The target is FlgN from Eubacteriales, possibly a single domain of the protein. The site lies on its helices and a neighbouring loop, and the binder is a 125-residue nanobody.

Target: MRERYIRELLSAVTAEVQKKYCSMNEVYRLTKELGEGLSNDDKLVVHMMLEMRGKELEKMKDCDICIERLIPGASEDIREKLHVALKGTVPGHVIDEKESAMWKQITDTTLATKRIWKQTVEVDRVLSRRLAGSDSYYCQAKEPSGLQTGL

Starting nanobody: QVQLQESGGGLVQAGGSLRLSCAASGRSLSTYAIGWFRQAPGKEREFVATIRWSDGSTYYTDSVKGRFTISRDNAKNTVYLQMNSLKPDDTAVYYCAAQYAIGTIPRNSLRYAYWGQGTQVTVSS

Folding the sequences together gives this model.
Amino acid sequence: MRERYIRELLSAVTAEVQKKYCSMNEVYRLTKELGEGLSNDDKLVVHMMLEMRGKELEKMKDCDICIERLIPGASEDIREKLHVALKGTVPGHVIDEKESAMWKQITDTTLATKRIWKQTVEVDRVLSRRLAGSDSYYCQAKEPSGLQTGL
Amino acid sequence: QVQLQESGGGLVQAGGSLRLSCAASGRSLSTYAIGWFRQAPGKEREFVATIRWSDGSTYYTDSVKGRFTISRDNAKNTVYLQMNSLKPDDTAVYYCAAQYAIGTIPRNSLRYAYWGQGTQVTVSS
Repeated sequence: MRERYIRELLSAVTAEVQKKYCSMNEVYRLTKELGEGLSNDDKLVVHMMLEMRGKELEKMKDCDICIERLIPGASEDIREKLHVALKGTVPGHVIDEKESAMWKQITDTTLATKRIWKQTVEVDRVLSRRLAGSDSYYCQAKEPSGLQTGL
Repeated sequence: QVQLQESGGGLVQAGGSLRLSCAASGRSLSTYAIGWFRQAPGKEREFVATIRWSDGSTYYTDSVKGRFTISRDNAKNTVYLQMNSLKPDDTAVYYCAAQYAIGTIPRNSLRYAYWGQGTQVTVSS
């Protein structure tokens, strides 16, 4: 009973974390294509890439919302483990081998998504410097610690 | 997906004040940077100010620094531009624009995906 419930919950969270990872890869690809559009002075391509990237970022936010809806149904112990795992740290004190593997999958996928996010931010920063050098003032915003909504 | 509507434009005498509003609908602004741009007749659209919603970081073009203040109201999903000490050179159509905040906040209009319709500000001498 408890093991089945936990496995069903972790399976649902895993599905959302994997969808977020897939969209994160698309955001990275689209950010690079945005850079090519800017280099070619192709305003239509630039606009299309910004719109497509925005849609993928919205999918990532929707994944976070879906996960947040799953958390209140979990026990306090599981909620604490989810908070740790969704920040990229494997939760401790998991004895069941199948459950431990599910936590690792959530954690590993979260870390992979965070790494691609950091790579994407660096590409985007380079693009911002190129535009500022040609057209207008460079924005002096501090680098964000991640997605503002927990992406 | 994000829809932006500007309001608060009008005619004001030099030295006066005006507050522009940018109301967002369709999506929360929580993951966006919101910028104000302006375009005077016969000139290119130029950056005025921006705010990153998540942390409230703000940036201004030099010509408005110290006179304009950008702010946000989470409850109303709205960004404001308070314009003080207005000059005839501030006369323009003011546009609100939004961009998903990934890294640095761009100041080039090409980097903003969502735009409002604009609101006219006229500063008479």

Every structure and binding effect here is a computed estimate, not a measurement. Numbering runs sequentially along each chain, with no antibody scheme. Mutations are always in the binder, in CDR3 unless noted, and the partners they touch belong to the target.

## Round 1: Y100->F, I105->R

Y100 rests against the target's L57 and E58, while I105 has no consistent partner. Together, the mutations are predicted to be detrimental to binding. No reliable complex emerges, so neither can be singled out.

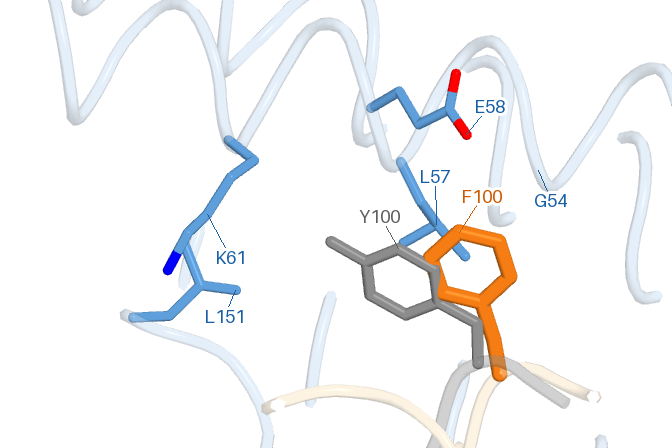
Y100->F near the target's L57 and E58, with the old side chain gray, the new one orange and target residues blue. Throughout, dashed lines are the polar contacts of just the one model drawn; the text goes by what most predictions agree on, which may be fewer bonds.

## Round 2: Y112->H

Y112 only grazes the target's L50. On this prediction, histidine makes binding weaker, and the nanobody's placement becomes uncertain. So faint a contact does not explain the loss.

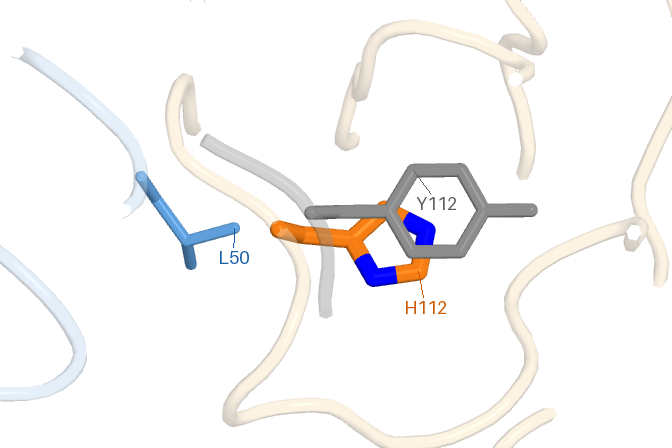
Y112->H beside the target's L50.

## Round 3: L110->F, A113->T, Y114->W

L110 leans on the target's K43, A113 sits against L50, and Y114 brushes G54. Next to the working design, this variant is expected to bind worse. Its position is unresolved; three larger side chains may crowd the helix.

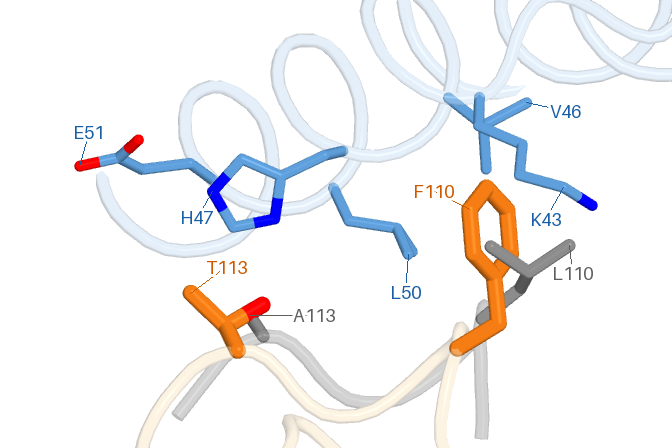
L110->F and A113->T near the target's K43, V46 and L50.

## Round 4: I105->D, Y114->F

I105 lacks a steady partner, and Y114 just reaches the target's G54. The modelled complex binds less tightly than the working design. Without a dependable structure, the added charge and lost hydroxyl cannot be judged separately.

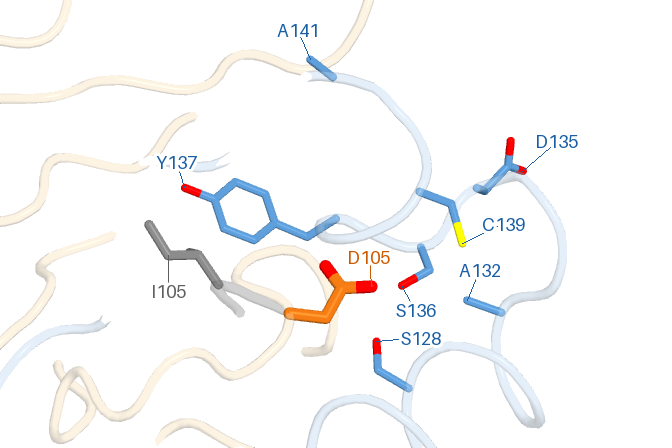
I105->D near the target's S128, D135 and Y137.

## Round 5: R27->G, S54->P, T104->R

R27, in CDR1, touches the target's E58 and forms a salt bridge with D62. S54, in CDR2, grazes Q148, while T104 meets R125 and hydrogen-bonds to S128. The set is predicted to harm binding, and its placement is unclear. Losing a salt bridge and putting arginine beside R125 are both plausible costs.

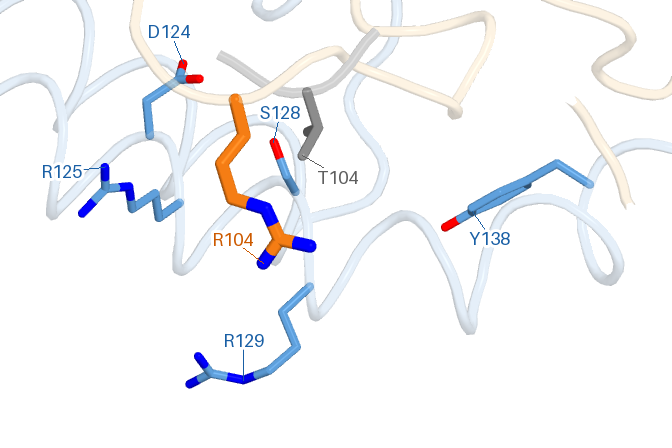
T104->R near the target's R125 and S128.

## Round 6: Y100->T

Y100 lies against the target's L57 and E58. On this prediction, threonine leaves binding about the same. It keeps L57 and gives up E58, suggesting that the latter contact is dispensable. The starting nanobody remains the working design.

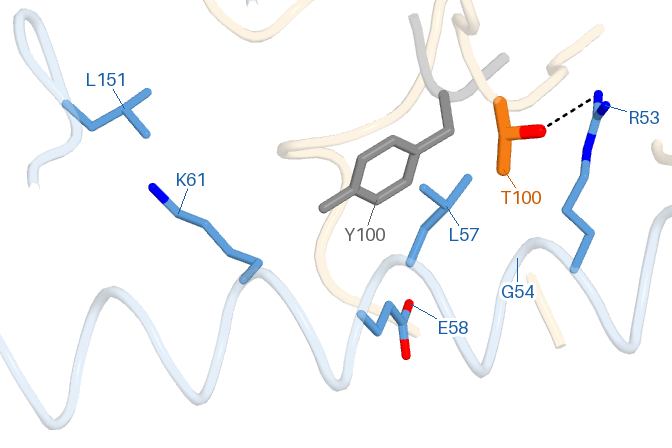
Y100->T near the target's L57 and E58.

## Round 7: R107->F, R111->K

R107 rests on the target's Y137. R111 pairs with D124 and hydrogen-bonds to S128, but sits near the like-charged R53. The variant is expected to bind about as well as the working design, which stays.

F107 keeps Y137 and adds Q140, while K111 retains arginine's interactions and reaches L34 and L131. The nanobody shifts, its L110 meeting L38 and its T104 losing the S128 hydrogen bond. Gains and losses may cancel.

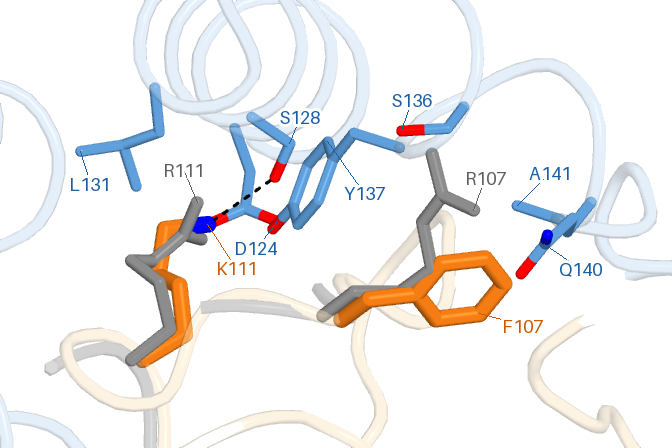
R111->K and R107->F near the target's D124, L131 and Y137.

## Round 8: Y100->W, A101->S

Y100 contacts the target's L57 and E58; A101 has no regular partner. The modelled complex binds far more tightly and becomes the working design.

W100 keeps both partners, S101 still has none, and the binder's R107 gains a backbone hydrogen bond with D135. A broader ring might cover L57 better, or serine might settle the loop, but neither is tested alone.

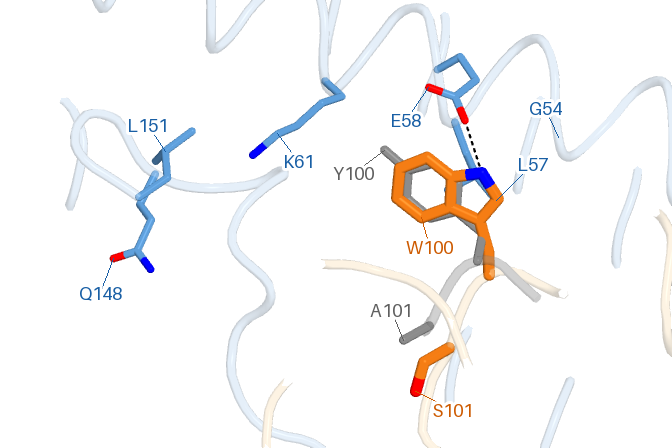
Y100->W and A101->S near the target's L57, E58 and K61.

## Round 9: S57->G, Y114->R

S57, in CDR2, skims the target's C139, and Y114 skims G54. The pair is predicted to be detrimental. G57 loses touch and R114 forms a salt bridge with E51, but the nanobody shifts and its R107 lets go of D135. The new charge pair may not repay that disturbance.

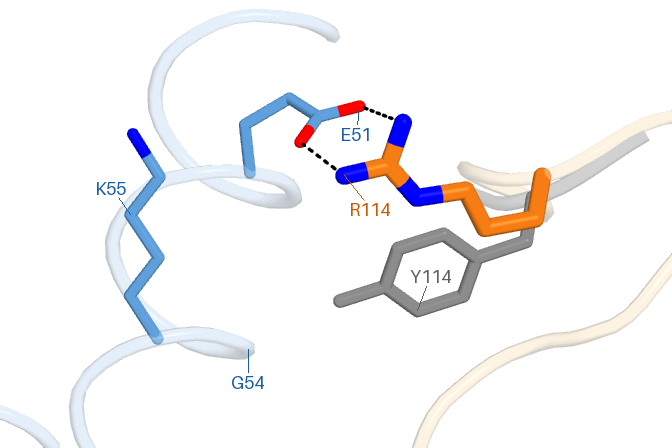
Y114->R near the target's E51, G54 and K55.

## Round 10: I105->L, A113->L

In the working design, I105 makes a backbone hydrogen bond with the target's Y137, and A113 lightly touches H47 and L50. On this prediction, the two leucines weaken binding.

L113 presses against H47, L50 and E51, while L105 disengages. The binder moves, losing its Y32 hydrogen bond to E58 and its Y59 contacts with Y137 and C139. Extra bulk at 113 may wedge it out of position.

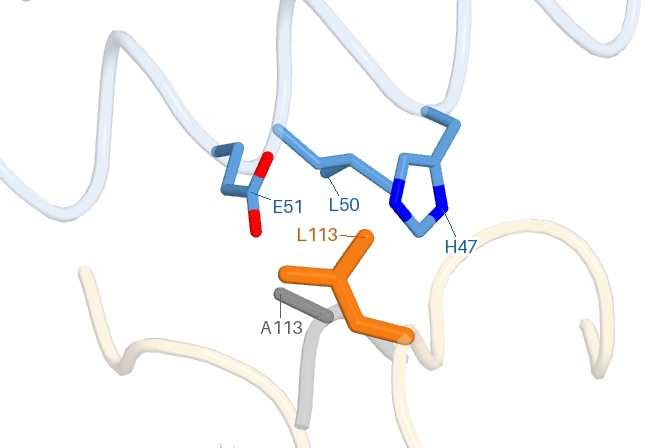
A113->L near the target's H47, L50 and E51.

## Round 11: I102->L

I102 nestles among the target's R53, L57, W117, V121 and D124. The leucine variant is expected to bind about equally well and is not kept. It loses only V121, so this pocket seems to tolerate a reshaped hydrophobic side chain of equal size.

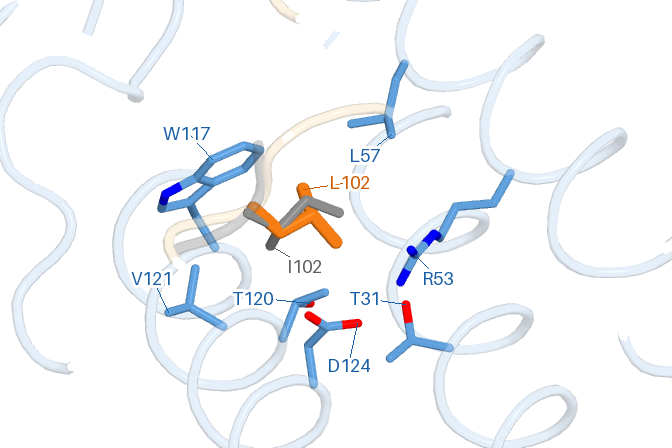
I102->L among the target's L57, W117 and V121.

## Round 12: I105->G

I105 holds the target's Y137 through a backbone hydrogen bond. With glycine, the modelled complex binds far less tightly and has no trustworthy arrangement. Glycine could still make that bond, so the branched isoleucine probably helps shape the loop that presents it.

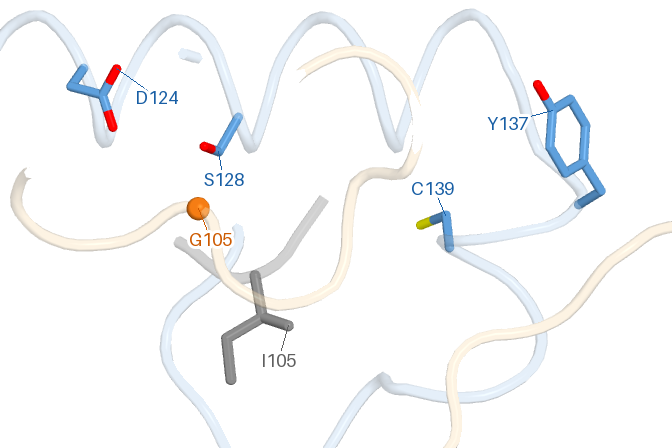
I105->G near the target's Y137 and C139.

## Round 13: N108->G

N108 shares a backbone hydrogen bond with the target's D135. Glycine is predicted to hurt binding. The binder shifts: G108 and R107 both lose D135, Y32 loses E58, and Y59 leaves C139. Added flexibility may again unsettle CDR3.

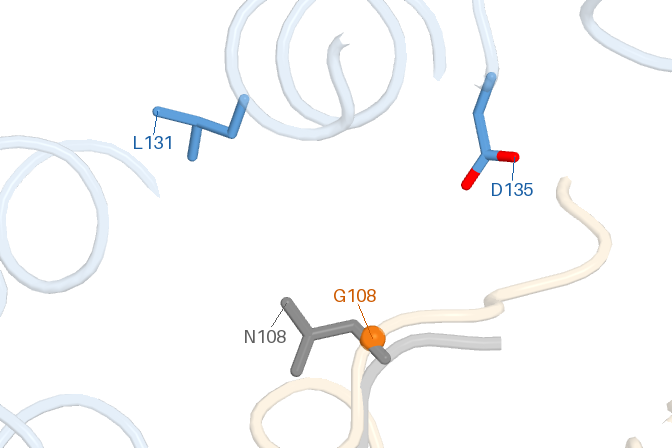
N108->G near the target's L131 and D135.

## Round 14: Y32->R, L110->F, Y112->W

Y32, in CDR1, hydrogen-bonds to the target's E58, L110 lies against K43, and Y112 grazes L50. On this prediction, binding becomes far weaker, with no credible placement. L110->F also appeared in round 3's setback, but never alone, so its share is unknown.

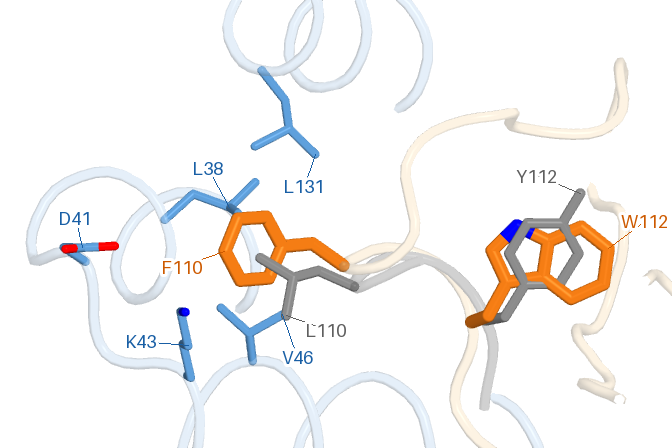
L110->F and Y112->W near the target's L38, K43 and V46.

## Round 15: I102->T, G103->Y

I102 occupies the pocket by the target's L57 and W117, and G103 makes a backbone hydrogen bond with C139. Next to the working design, the variant is expected to bind far worse. Its structure is uncertain, but threonine could underfill the pocket, and tyrosine may not fit where glycine did.

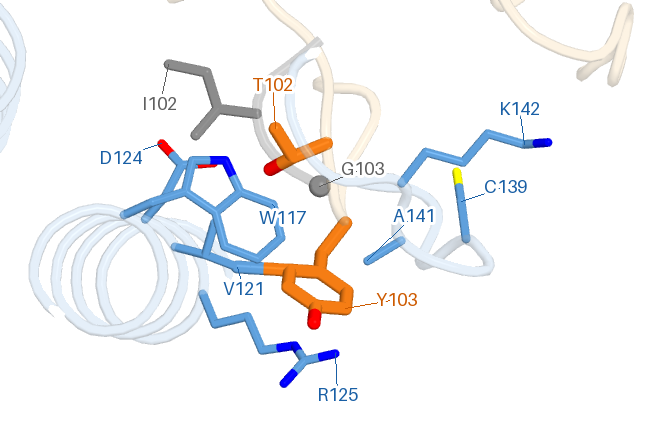
G103->Y and I102->T near the target's W117, V121 and C139.

## Round 16: W100->Y, I105->V

W100 covers the target's L57 and E58, while I105 bonds to the Y137 backbone. The modelled complex binds less tightly than the working design.

Y100 touches G54 and L57 and hydrogen-bonds to E58, but V105 merely brushes S136 and Y137. The binder's T104 loses Y138, and its R107 loses D135 and Y137. Either mutation could be loosening the hold on the target's loop.

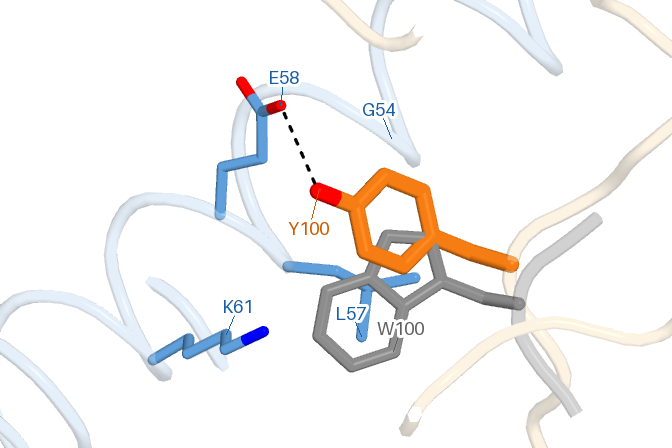
W100->Y near the target's G54, L57 and E58.

## Round 17: T31->D, I102->L, R111->W

T31, in CDR1, has no steady partner, and I102 sits in the pocket by the target's W117. R111 touches L38 and bonds to D124 and S128, close to the positive R53. The trio is predicted to benefit binding and becomes the working design.

D31 forms a salt bridge with K61, L102 again drops V121, and W111 spreads across L34, L38, D124, L127, S128 and L131. The binder's L110 also reaches L131, though its R27–E58 salt bridge, Y59–C139 contact and I105–Y137 bond disappear.

Since I102->L alone was about neutral, the gain probably comes from D31, W111 or both. Tryptophan should suit this leucine-rich patch, and it removes a like charge beside R53.

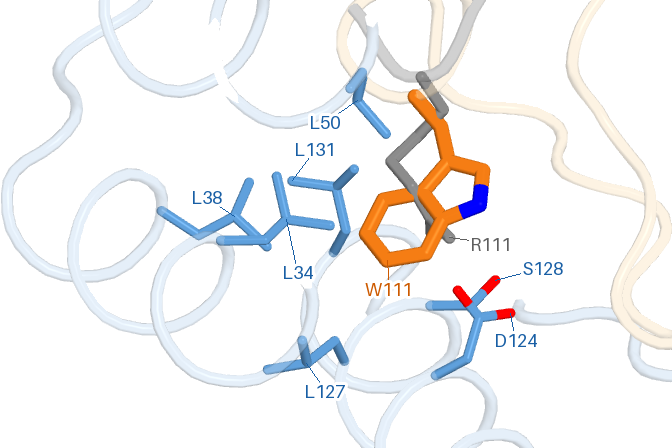
R111->W among the target's L34, L38, L127 and L131.

## Round 18: L102->F

L102 contacts the target's R53, L57, W117 and D124. On this prediction, phenylalanine strengthens binding, and it is carried forward. F102 keeps those partners and adds T120 and V121, suggesting that the ring fills space leucine left empty. The binder's R27 regains its salt bridge with E58, while its W100 loses touch with that residue.

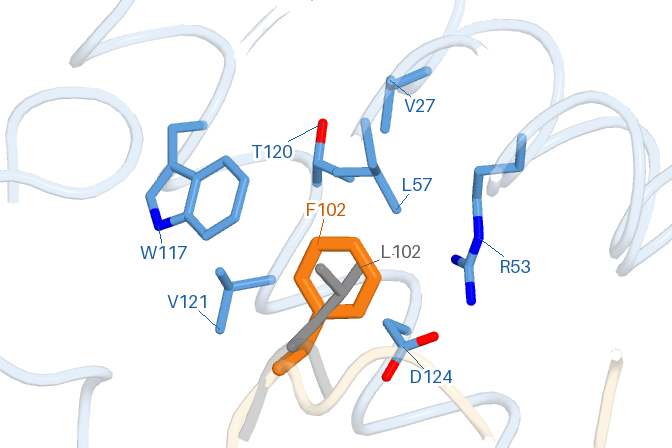
L102->F among the target's L57, W117, T120 and V121.

## What this target wants

The best design carries T31->D, Y100->W, A101->S, I102->F and R111->W. It is predicted to bind far better than the start, with a confidently modelled interface.

Final nanobody: QVQLQESGGGLVQAGGSLRLSCAASGRSLSDYAIGWFRQAPGKEREFVATIRWSDGSTYYTDSVKGRFTISRDNAKNTVYLQMNSLKPDDTAVYYCAAQWSFGTIPRNSLWYAYWGQGTQVTVSS

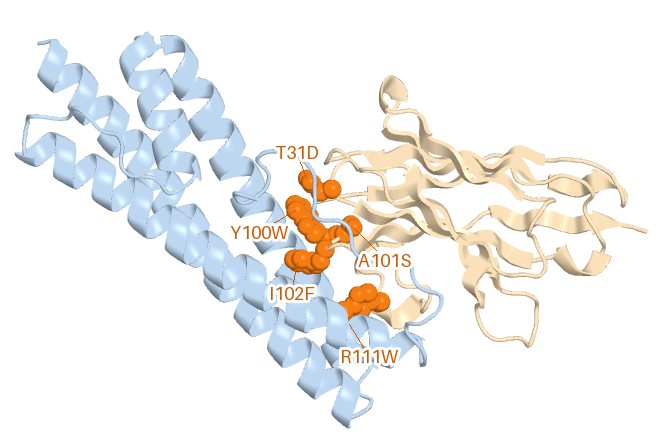
The final complex, with the target pale blue, the binder pale orange and side chains that differ from the start as orange spheres.

The predictions favor large aromatics in CDR3: phenylalanine at 102 in the pocket by the target's L57 and W117, tryptophan at 111 against L38, L127 and L131, and tryptophan at 100 over L57. Only the phenylalanine's benefit is isolated. In CDR1, they favor polar and complementary charged side chains, with R27 facing the target's E58 and D62, D31 facing K61, and Y32 bonding to E58.

Around this core, the favored binder keeps R107 against the target's Y137 and Y138, L110 against K43 and V46, and a small A113 against L50. It also retains I105 and N108, which probably shape CDR3.

The predictions argue against glycine at 105 or 108 and histidine at 112. More tentatively, they disfavor extra bulk at 103, 110 or 113, and new contacts that come at the cost of established ones.